Minibinder variants against a Rhodospirillales periplasmic heavy metal sensor

The target was a periplasmic heavy metal sensor from Rhodospirillales, or possibly one domain of it: MGREFLSRWALPASLAFNVFLATVLFMREPGFPPGPPGGPGGPGGPGGPPTPLHLAERLAADLPAADAAILRAAVQSRSQAVEYQWRVWTGMPERARTALAAPDFNAEALRAILAEGREAHYAVDGLIAEVVLDAASGLSAESRQAIARWRPPHPPKGGPPPPR

The starting design was an 84-residue minibinder: MSLEEMTFSELIDEVDEAVDEGDTDGMADALYALVEKKEAGEDEGLNEDSKDYILFAAIKLMPLVPSEEIYILGMRVYEVIIAP

Structure prediction before any mutation:
Amino acid sequence: MGREFLSRWALPASLAFNVFLATVLFMREPGFPPGPPGGPGGPGGPGGPPTPLHLAERLAADLPAADAAILRAAVQSRSQAVEYQWRVWTGMPERARTALAAPDFNAEALRAILAEGREAHYAVDGLIAEVVLDAASGLSAESRQAIARWRPPHPPKGGPPPPR
Amino acid sequence: MSLEEMTFSELIDEVDEAVDEGDTDGMADALYALVEKKEAGEDEGLNEDSKDYILFAAIKLMPLVPSEEIYILGMRVYEVIIAP
Repeated sequence: MGREFLSRWALPASLAFNVFLATVLFMREPGFPPGPPGGPGGPGGPGGPPTPLHLAERLAADLPAADAAILRAAVQSRSQAVEYQWRVWTGMPERARTALAAPDFNAEALRAILAEGREAHYAVDGLIAEVVLDAASGLSAESRQAIARWRPPHPPKGGPPPPR
Repeated sequence: MSLEEMTFSELIDEVDEAVDEGDTDGMADALYALVEKKEAGEDEGLNEDSKDYILFAAIKLMPLVPSEEIYILGMRVYEVIIAP
């Protein structure tokens, strides 16, 4: 146990430390404390950062009204789960920094936090897929194609003006 | 030209081209470069519309390449660009 303690700590810390520390240390503190999803100052609220649900609403606004309603219903049926998993994933860096800085460092606690973040990330991916599947059978072919190629409005192109 | 030589706005265009082509390596490379530009304070062109676009690209990329590297990239994009 004692001789393996250094090896067990050094190896997991080295692997997780290189990948995660580059992420955590280069991720500055969030610009504001996490708030309730959709509330003022929180993710998706006025003045808050965009979320997957914000993007879904931007997409729905580009569809004909009947198809937009179908998509919004599919999104709404999953919205609490999406918001929960998104909060878990986006909150993981702060939890990891706290665990890393703990006076009685616990590598298993840090490993669990990283795993929870990965699981939340994959859960968001799955929930987005379920929204698309829920909506697709009710959508027009035109709207399905619009969704397949949809992107938010493109920002103005950078670089020099095009040649005349 | 290399991504390191591009401006923030030019890198958004690179993401857009990579999305059009389904080039997941290109998407990841351009998103990393955007993060680096933002960290260097060279983020001309960052606004509400470009944040939406960058988030969209990151969300699109994650299910296409389920790897630790893409997981970490998505985290960095969020913390550095989307919700600094």

Every structure and every effect on binding described here came from computation, and none was measured in an experiment.

The first mutant changed binder Asp52 to Pro and Arg76 to Phe. Asp52, in helix 3, had hydrogen-bonded to target His54 and formed a salt bridge with Arg58, while Arg76, in helix 4, only grazed target Thr23. The binder with both edits was predicted to underperform the starting design, which remained the running best. It could not be placed reliably on the target. Proline removes the charge and tends to disrupt helices, making it the likelier cause, though neither edit was tried alone.

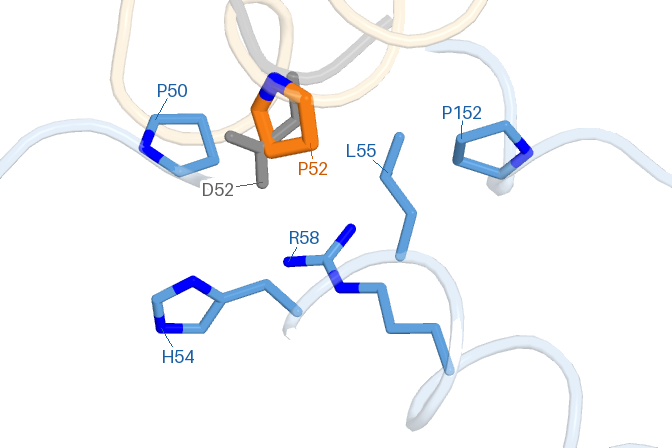
Binder Asp52 to Pro, with the old side chain in gray, the new one in orange and target residues, including His54 and Arg58, in blue. Throughout, dashed lines are the polar contacts of just the one model drawn; only those that persist from model to model count as bonds in the text.

Binder Ile59, which packed from helix 3 against target Pro52 and Trp86, was changed to Phe. This yielded a binder expected to grip the target about as firmly as the running best. The binder shifted, and the ring met target Trp86, His121 and Val124 but not Pro52, while binder Leu55 lost contact with Trp86. Gains and losses may have cancelled, and the edit was not kept.

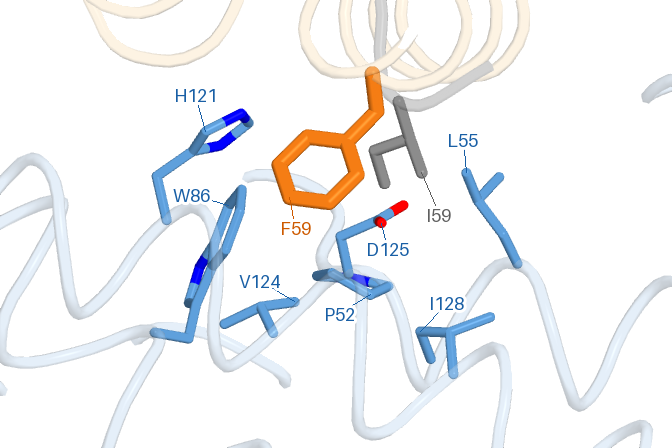
Binder Ile59 to Phe, with target Pro52, Trp86, His121 and Val124.

The next mutant combined Tyr53 to Arg and Phe56 to Met in binder helix 3. Both rings had rested on target Arg151 and Pro152, with Tyr53 also hydrogen-bonding to Arg151 and Phe56 reaching Trp150. The pair greatly weakened predicted binding and was dropped. No dependable model of the complex emerged. This stretch of target loop may need a flat aromatic surface to lie against.

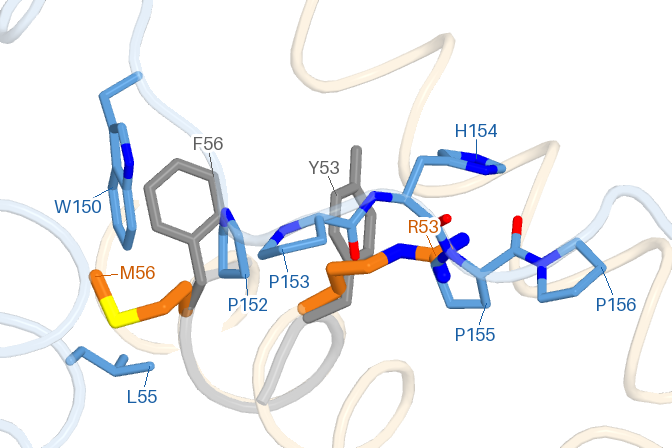
Binder Tyr53 to Arg and Phe56 to Met, laid onto the earlier design's pose, with target Trp150, Pro152 and His154.

Ala83 to Glu was evaluated at the binder's C-terminal tail, where alanine had touched target Pro49. This binder was predicted to bind more weakly than the running best, so alanine stayed. The mutant's placement was uncertain, but a larger, charged side chain plausibly made a poor partner for the nonpolar proline ring.

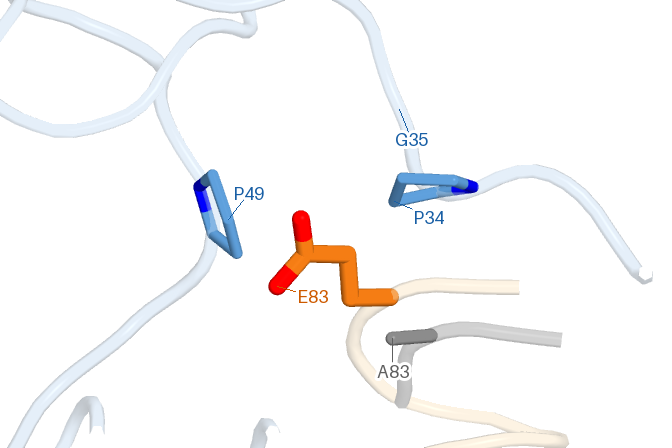
Binder Ala83 to Glu, with target Pro34, Gly35 and Pro49.

Binder Pro63, in helix 3, had sat against target Asp125. Following Pro63 to Arg, the modelled complex was far more stable, and this mutant became the running best. Arginine kept the packing and added a salt bridge to Asp125. The binder also shifted, pairing its Asp16 with target Lys157 and giving up some packing on target Pro52 and Met92. Matching the target's negative charge probably helped, as may removing a proline from a helix.

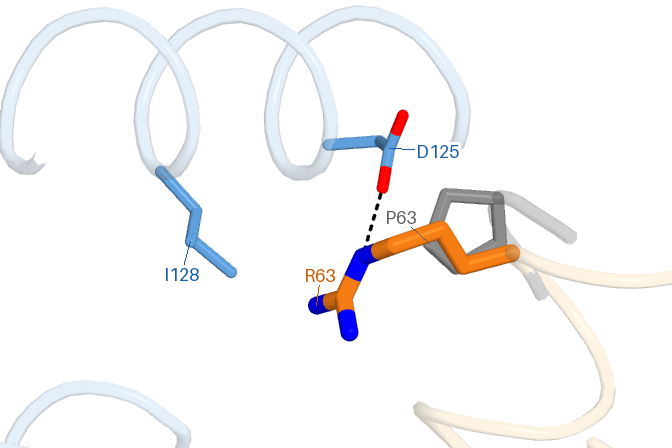
Binder Pro63 to Arg, with target Asp125 and Ile128.

Binder Tyr71, in helix 4, was changed to Pro. The tyrosine had packed against target Trp89, Met92, Arg118 and His121 and hydrogen-bonded to the Arg118 backbone. The binder with this edit fell short of the running best in the prediction and was set aside. Proline reached only His121, and binder Glu68 lost its salt bridge to target Arg118. The missing ring and hydroxyl, perhaps along with helix strain, likely explained the decline.

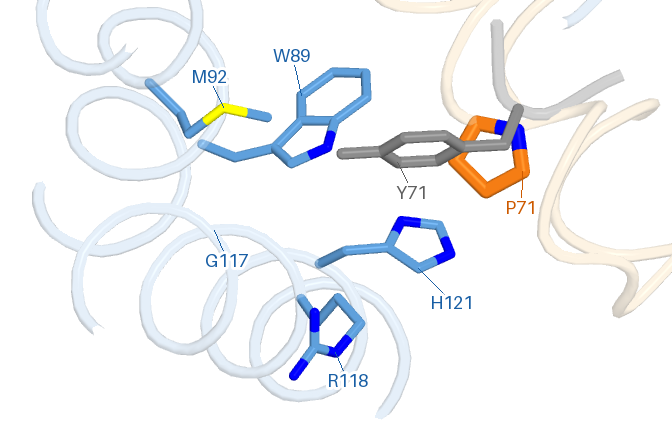
Binder Tyr71 to Pro, with target Trp89, Met92, Arg118 and His121.

Ile59 to Met and Met75 to Tyr were made together. Binder Ile59 by then only brushed target Pro52, Leu55 and Trp86, while Met75, in helix 4, lay on target Trp89 and Pro93. The edits yielded a binder predicted to grip more firmly than the running best, and both were carried forward. Met59 packed against Pro52 and Trp86. Tyr75 kept the old contacts, added target Met92 and made hydrogen bonds to Trp89, including its backbone. Methionine's flexible reach and tyrosine's hydroxyl could each have helped, but their contributions were not separated.

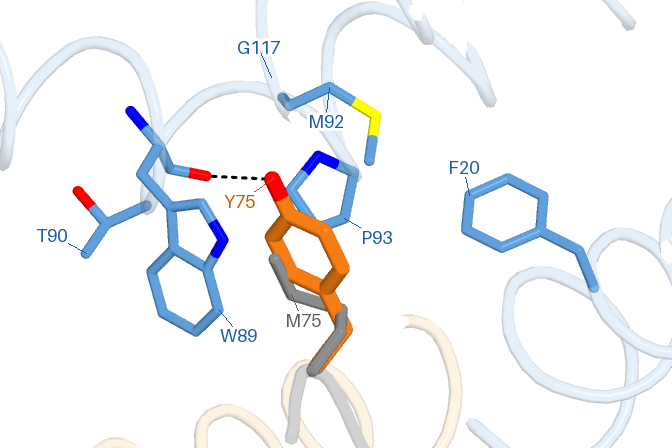
Binder Met75 to Tyr, with target Trp89, Met92 and Pro93.

Another mutant paired Asp20 to Tyr with Ile72 to Thr. Binder Asp20, in helix 1, had formed a salt bridge with target Arg151, and Ile72, in helix 4, had touched target Phe20 and Thr23. The edits left predicted binding essentially unchanged and were not kept. Tyr20 packed against Arg151, and Thr72 retained only Phe20. A ring lying against arginine may have made up for the lost charge pair.

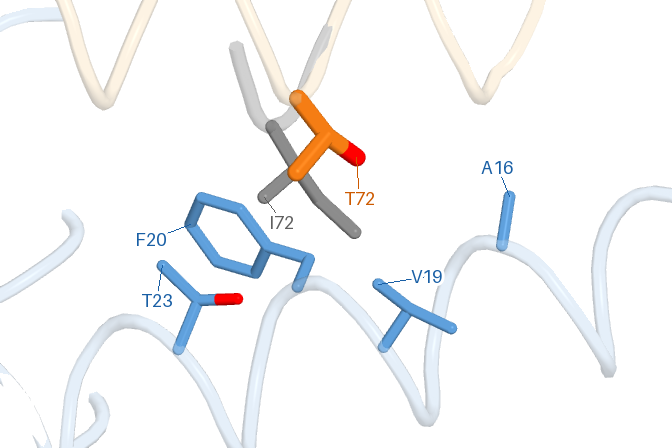
Binder Ile72 to Thr, with target Phe20 and Thr23.

Tyr53 to Phe was evaluated alone. In the running best, this binder tyrosine packed against target Arg151 and Pro152 without its earlier hydrogen bond. The mutant was computed to bind about as strongly, and tyrosine stayed. Phenylalanine touched target Pro152 and His154, suggesting that the ring sufficed without a hydroxyl.

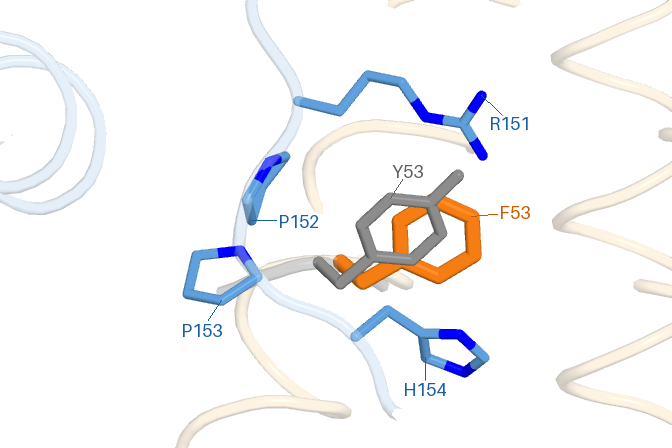
Binder Tyr53 to Phe, with target Arg151, Pro152 and His154.

Binder Phe56 lay against target Trp150, Arg151 and Pro152. Following Phe56 to Tyr, the predicted complex was about equally stable, and the running best stood. Tyrosine kept Arg151 and Pro152 but lost Trp150, while binder Tyr75 picked up target Phe20. Either ring seemed acceptable, with no evident benefit from the hydroxyl.

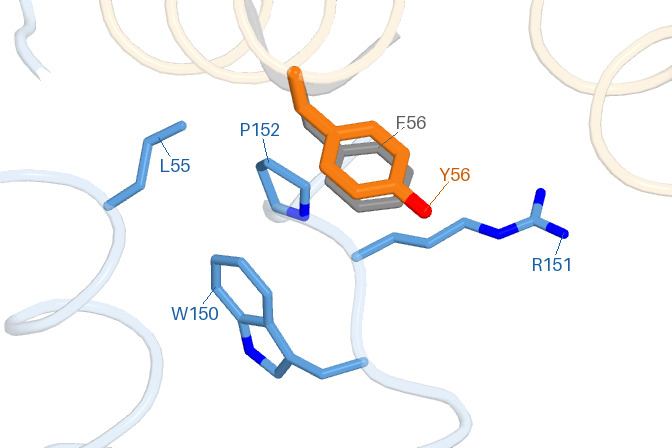
Binder Phe56 to Tyr, with target Trp150, Arg151 and Pro152.

Binder Ile82, which touched target Pro50 from the end of helix 4, was changed to Trp. This binder was predicted to underperform the running best by a wide margin and was dropped. Tryptophan still touched Pro50, so the contacts did not explain the result. Its bulk may have been hard to accommodate beside the target loop.

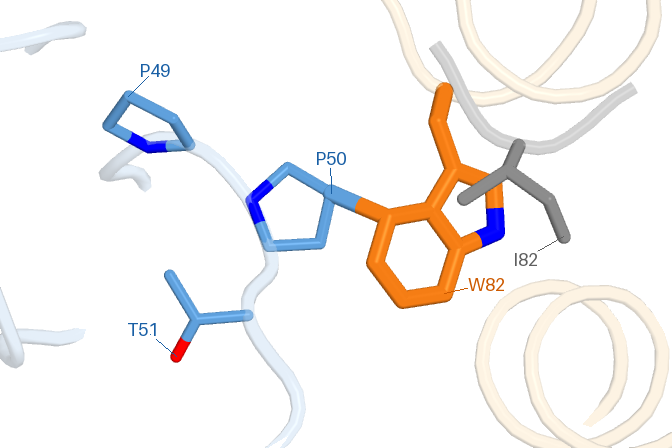
Binder Ile82 to Trp, with target Pro49, Pro50 and Thr51.

Asp49 to Glu came with Ile72 to Val. Binder Asp49, in helix 3, had made a salt bridge to target Arg58, and Ile72 had contacted target Phe20 and Thr23. The edits yielded a binder expected to hold the target about as firmly as the running best, and neither was retained. Glu49 left Arg58 for target Pro153 and His154, and Val72 kept only Phe20. Neither that salt bridge nor the Thr23 contact appeared essential.

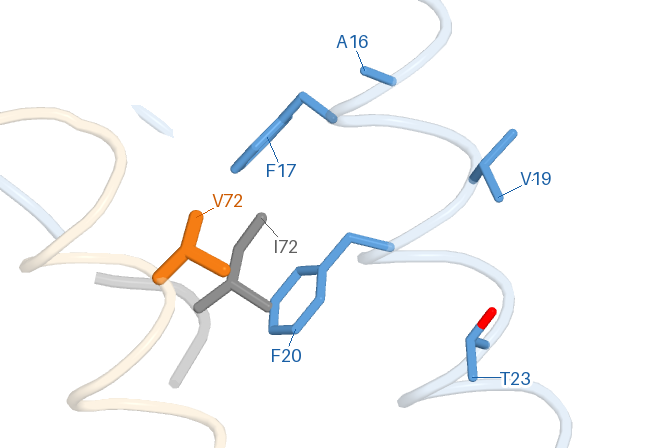
Binder Ile72 to Val, with target Phe20 and Thr23.

Binder Val19, in helix 1, rested against target Arg151. Val19 to Ile strengthened predicted binding, and the mutant became the running best. Isoleucine touched the same residue, so no new partner accounted for the gain. Its extra carbon may have fitted more snugly along the nonpolar part of the arginine side chain.

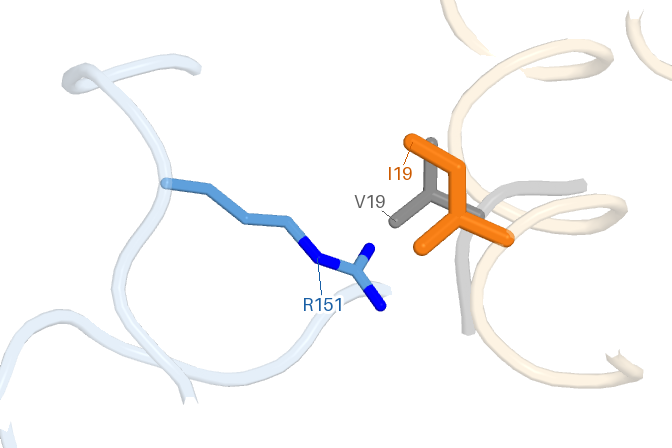
Binder Val19 to Ile, with target Arg151.

Lys51 to Val and Phe56 to Val were evaluated together in binder helix 3. Lys51 had touched target Pro50, and Phe56 had covered target Trp150 through Pro152. This binder was predicted to bind more weakly than the running best and was not kept. Val51 still met Pro50, but Val56 reached only target Leu55 and Pro52, and neighbouring binder residues lost target Thr51 and Pro52. Since tyrosine had been tolerated at position 56, losing the ring seemed the likelier cause, though two valines may also have destabilized the helix.

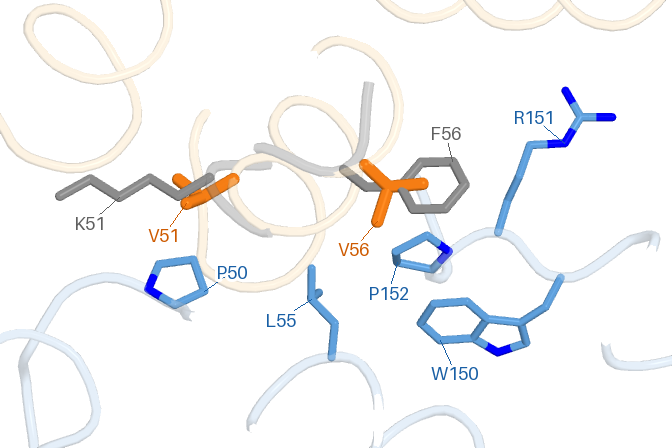
Binder Lys51 to Val and Phe56 to Val, with target Pro50, Leu55, Trp150, Arg151 and Pro152.

Binder Asp25, in helix 2, had no consistent contact with the target. Following Asp25 to Gly, the modelled complex was about as stable as before, and aspartate stayed. Glycine made no lasting contact either, as would be expected for a position outside the interface.

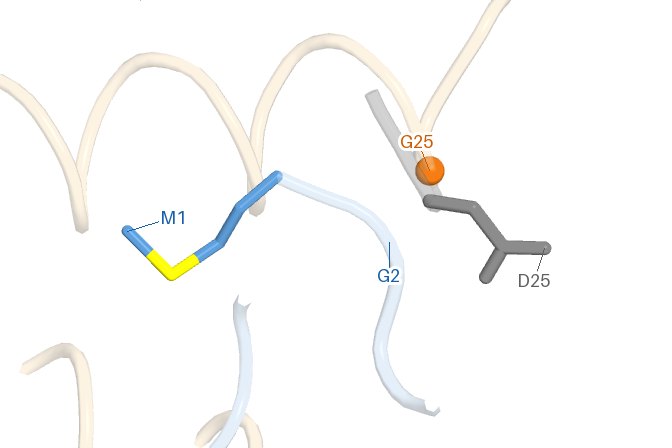
Binder Asp25 to Gly, with target Met1 and Gly2.

The best design overall carried Val19 to Ile, Ile59 to Met, Pro63 to Arg and Met75 to Tyr, and was predicted to bind far more strongly than the start, with a confidently modelled interface: MSLEEMTFSELIDEVDEAIDEGDTDGMADALYALVEKKEAGEDEGLNEDSKDYILFAAMKLMRLVPSEEIYILGYRVYEVIIAP

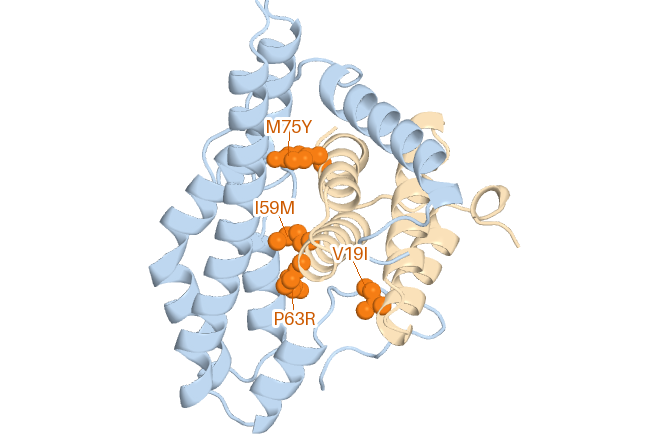
The final complex, with the target in pale blue, the binder in pale orange and the side chains that differ from the start as orange spheres.

Against this target, the predictions favored an interface carried by binder helices 3 and 4, with support from helix 1. The clearest preference was for arginine at binder position 63, opposite target Asp125. They also favored isoleucine at 19 against target Arg151 and, as a pair, a flexible nonpolar methionine at 59 on target Pro52 and Trp86 with a hydrogen-bonding tyrosine at 75 on target Trp89. They supported keeping tyrosine at 71 beside target Arg118 and, on the less direct evidence of paired edits, aromatic rings at 53 and 56 along the target's Trp150 to His154 loop and aspartate at 52 beside target His54 and Arg58.

Binder positions 20, 25, 49 and 72 tolerated the edits tried without a predicted gain. The predictions argued against proline at the helical contact positions, loss of the aromatic rings, and a bulky tryptophan at 82 or a charged glutamate at 83, where the binder met target Pro49 and Pro50.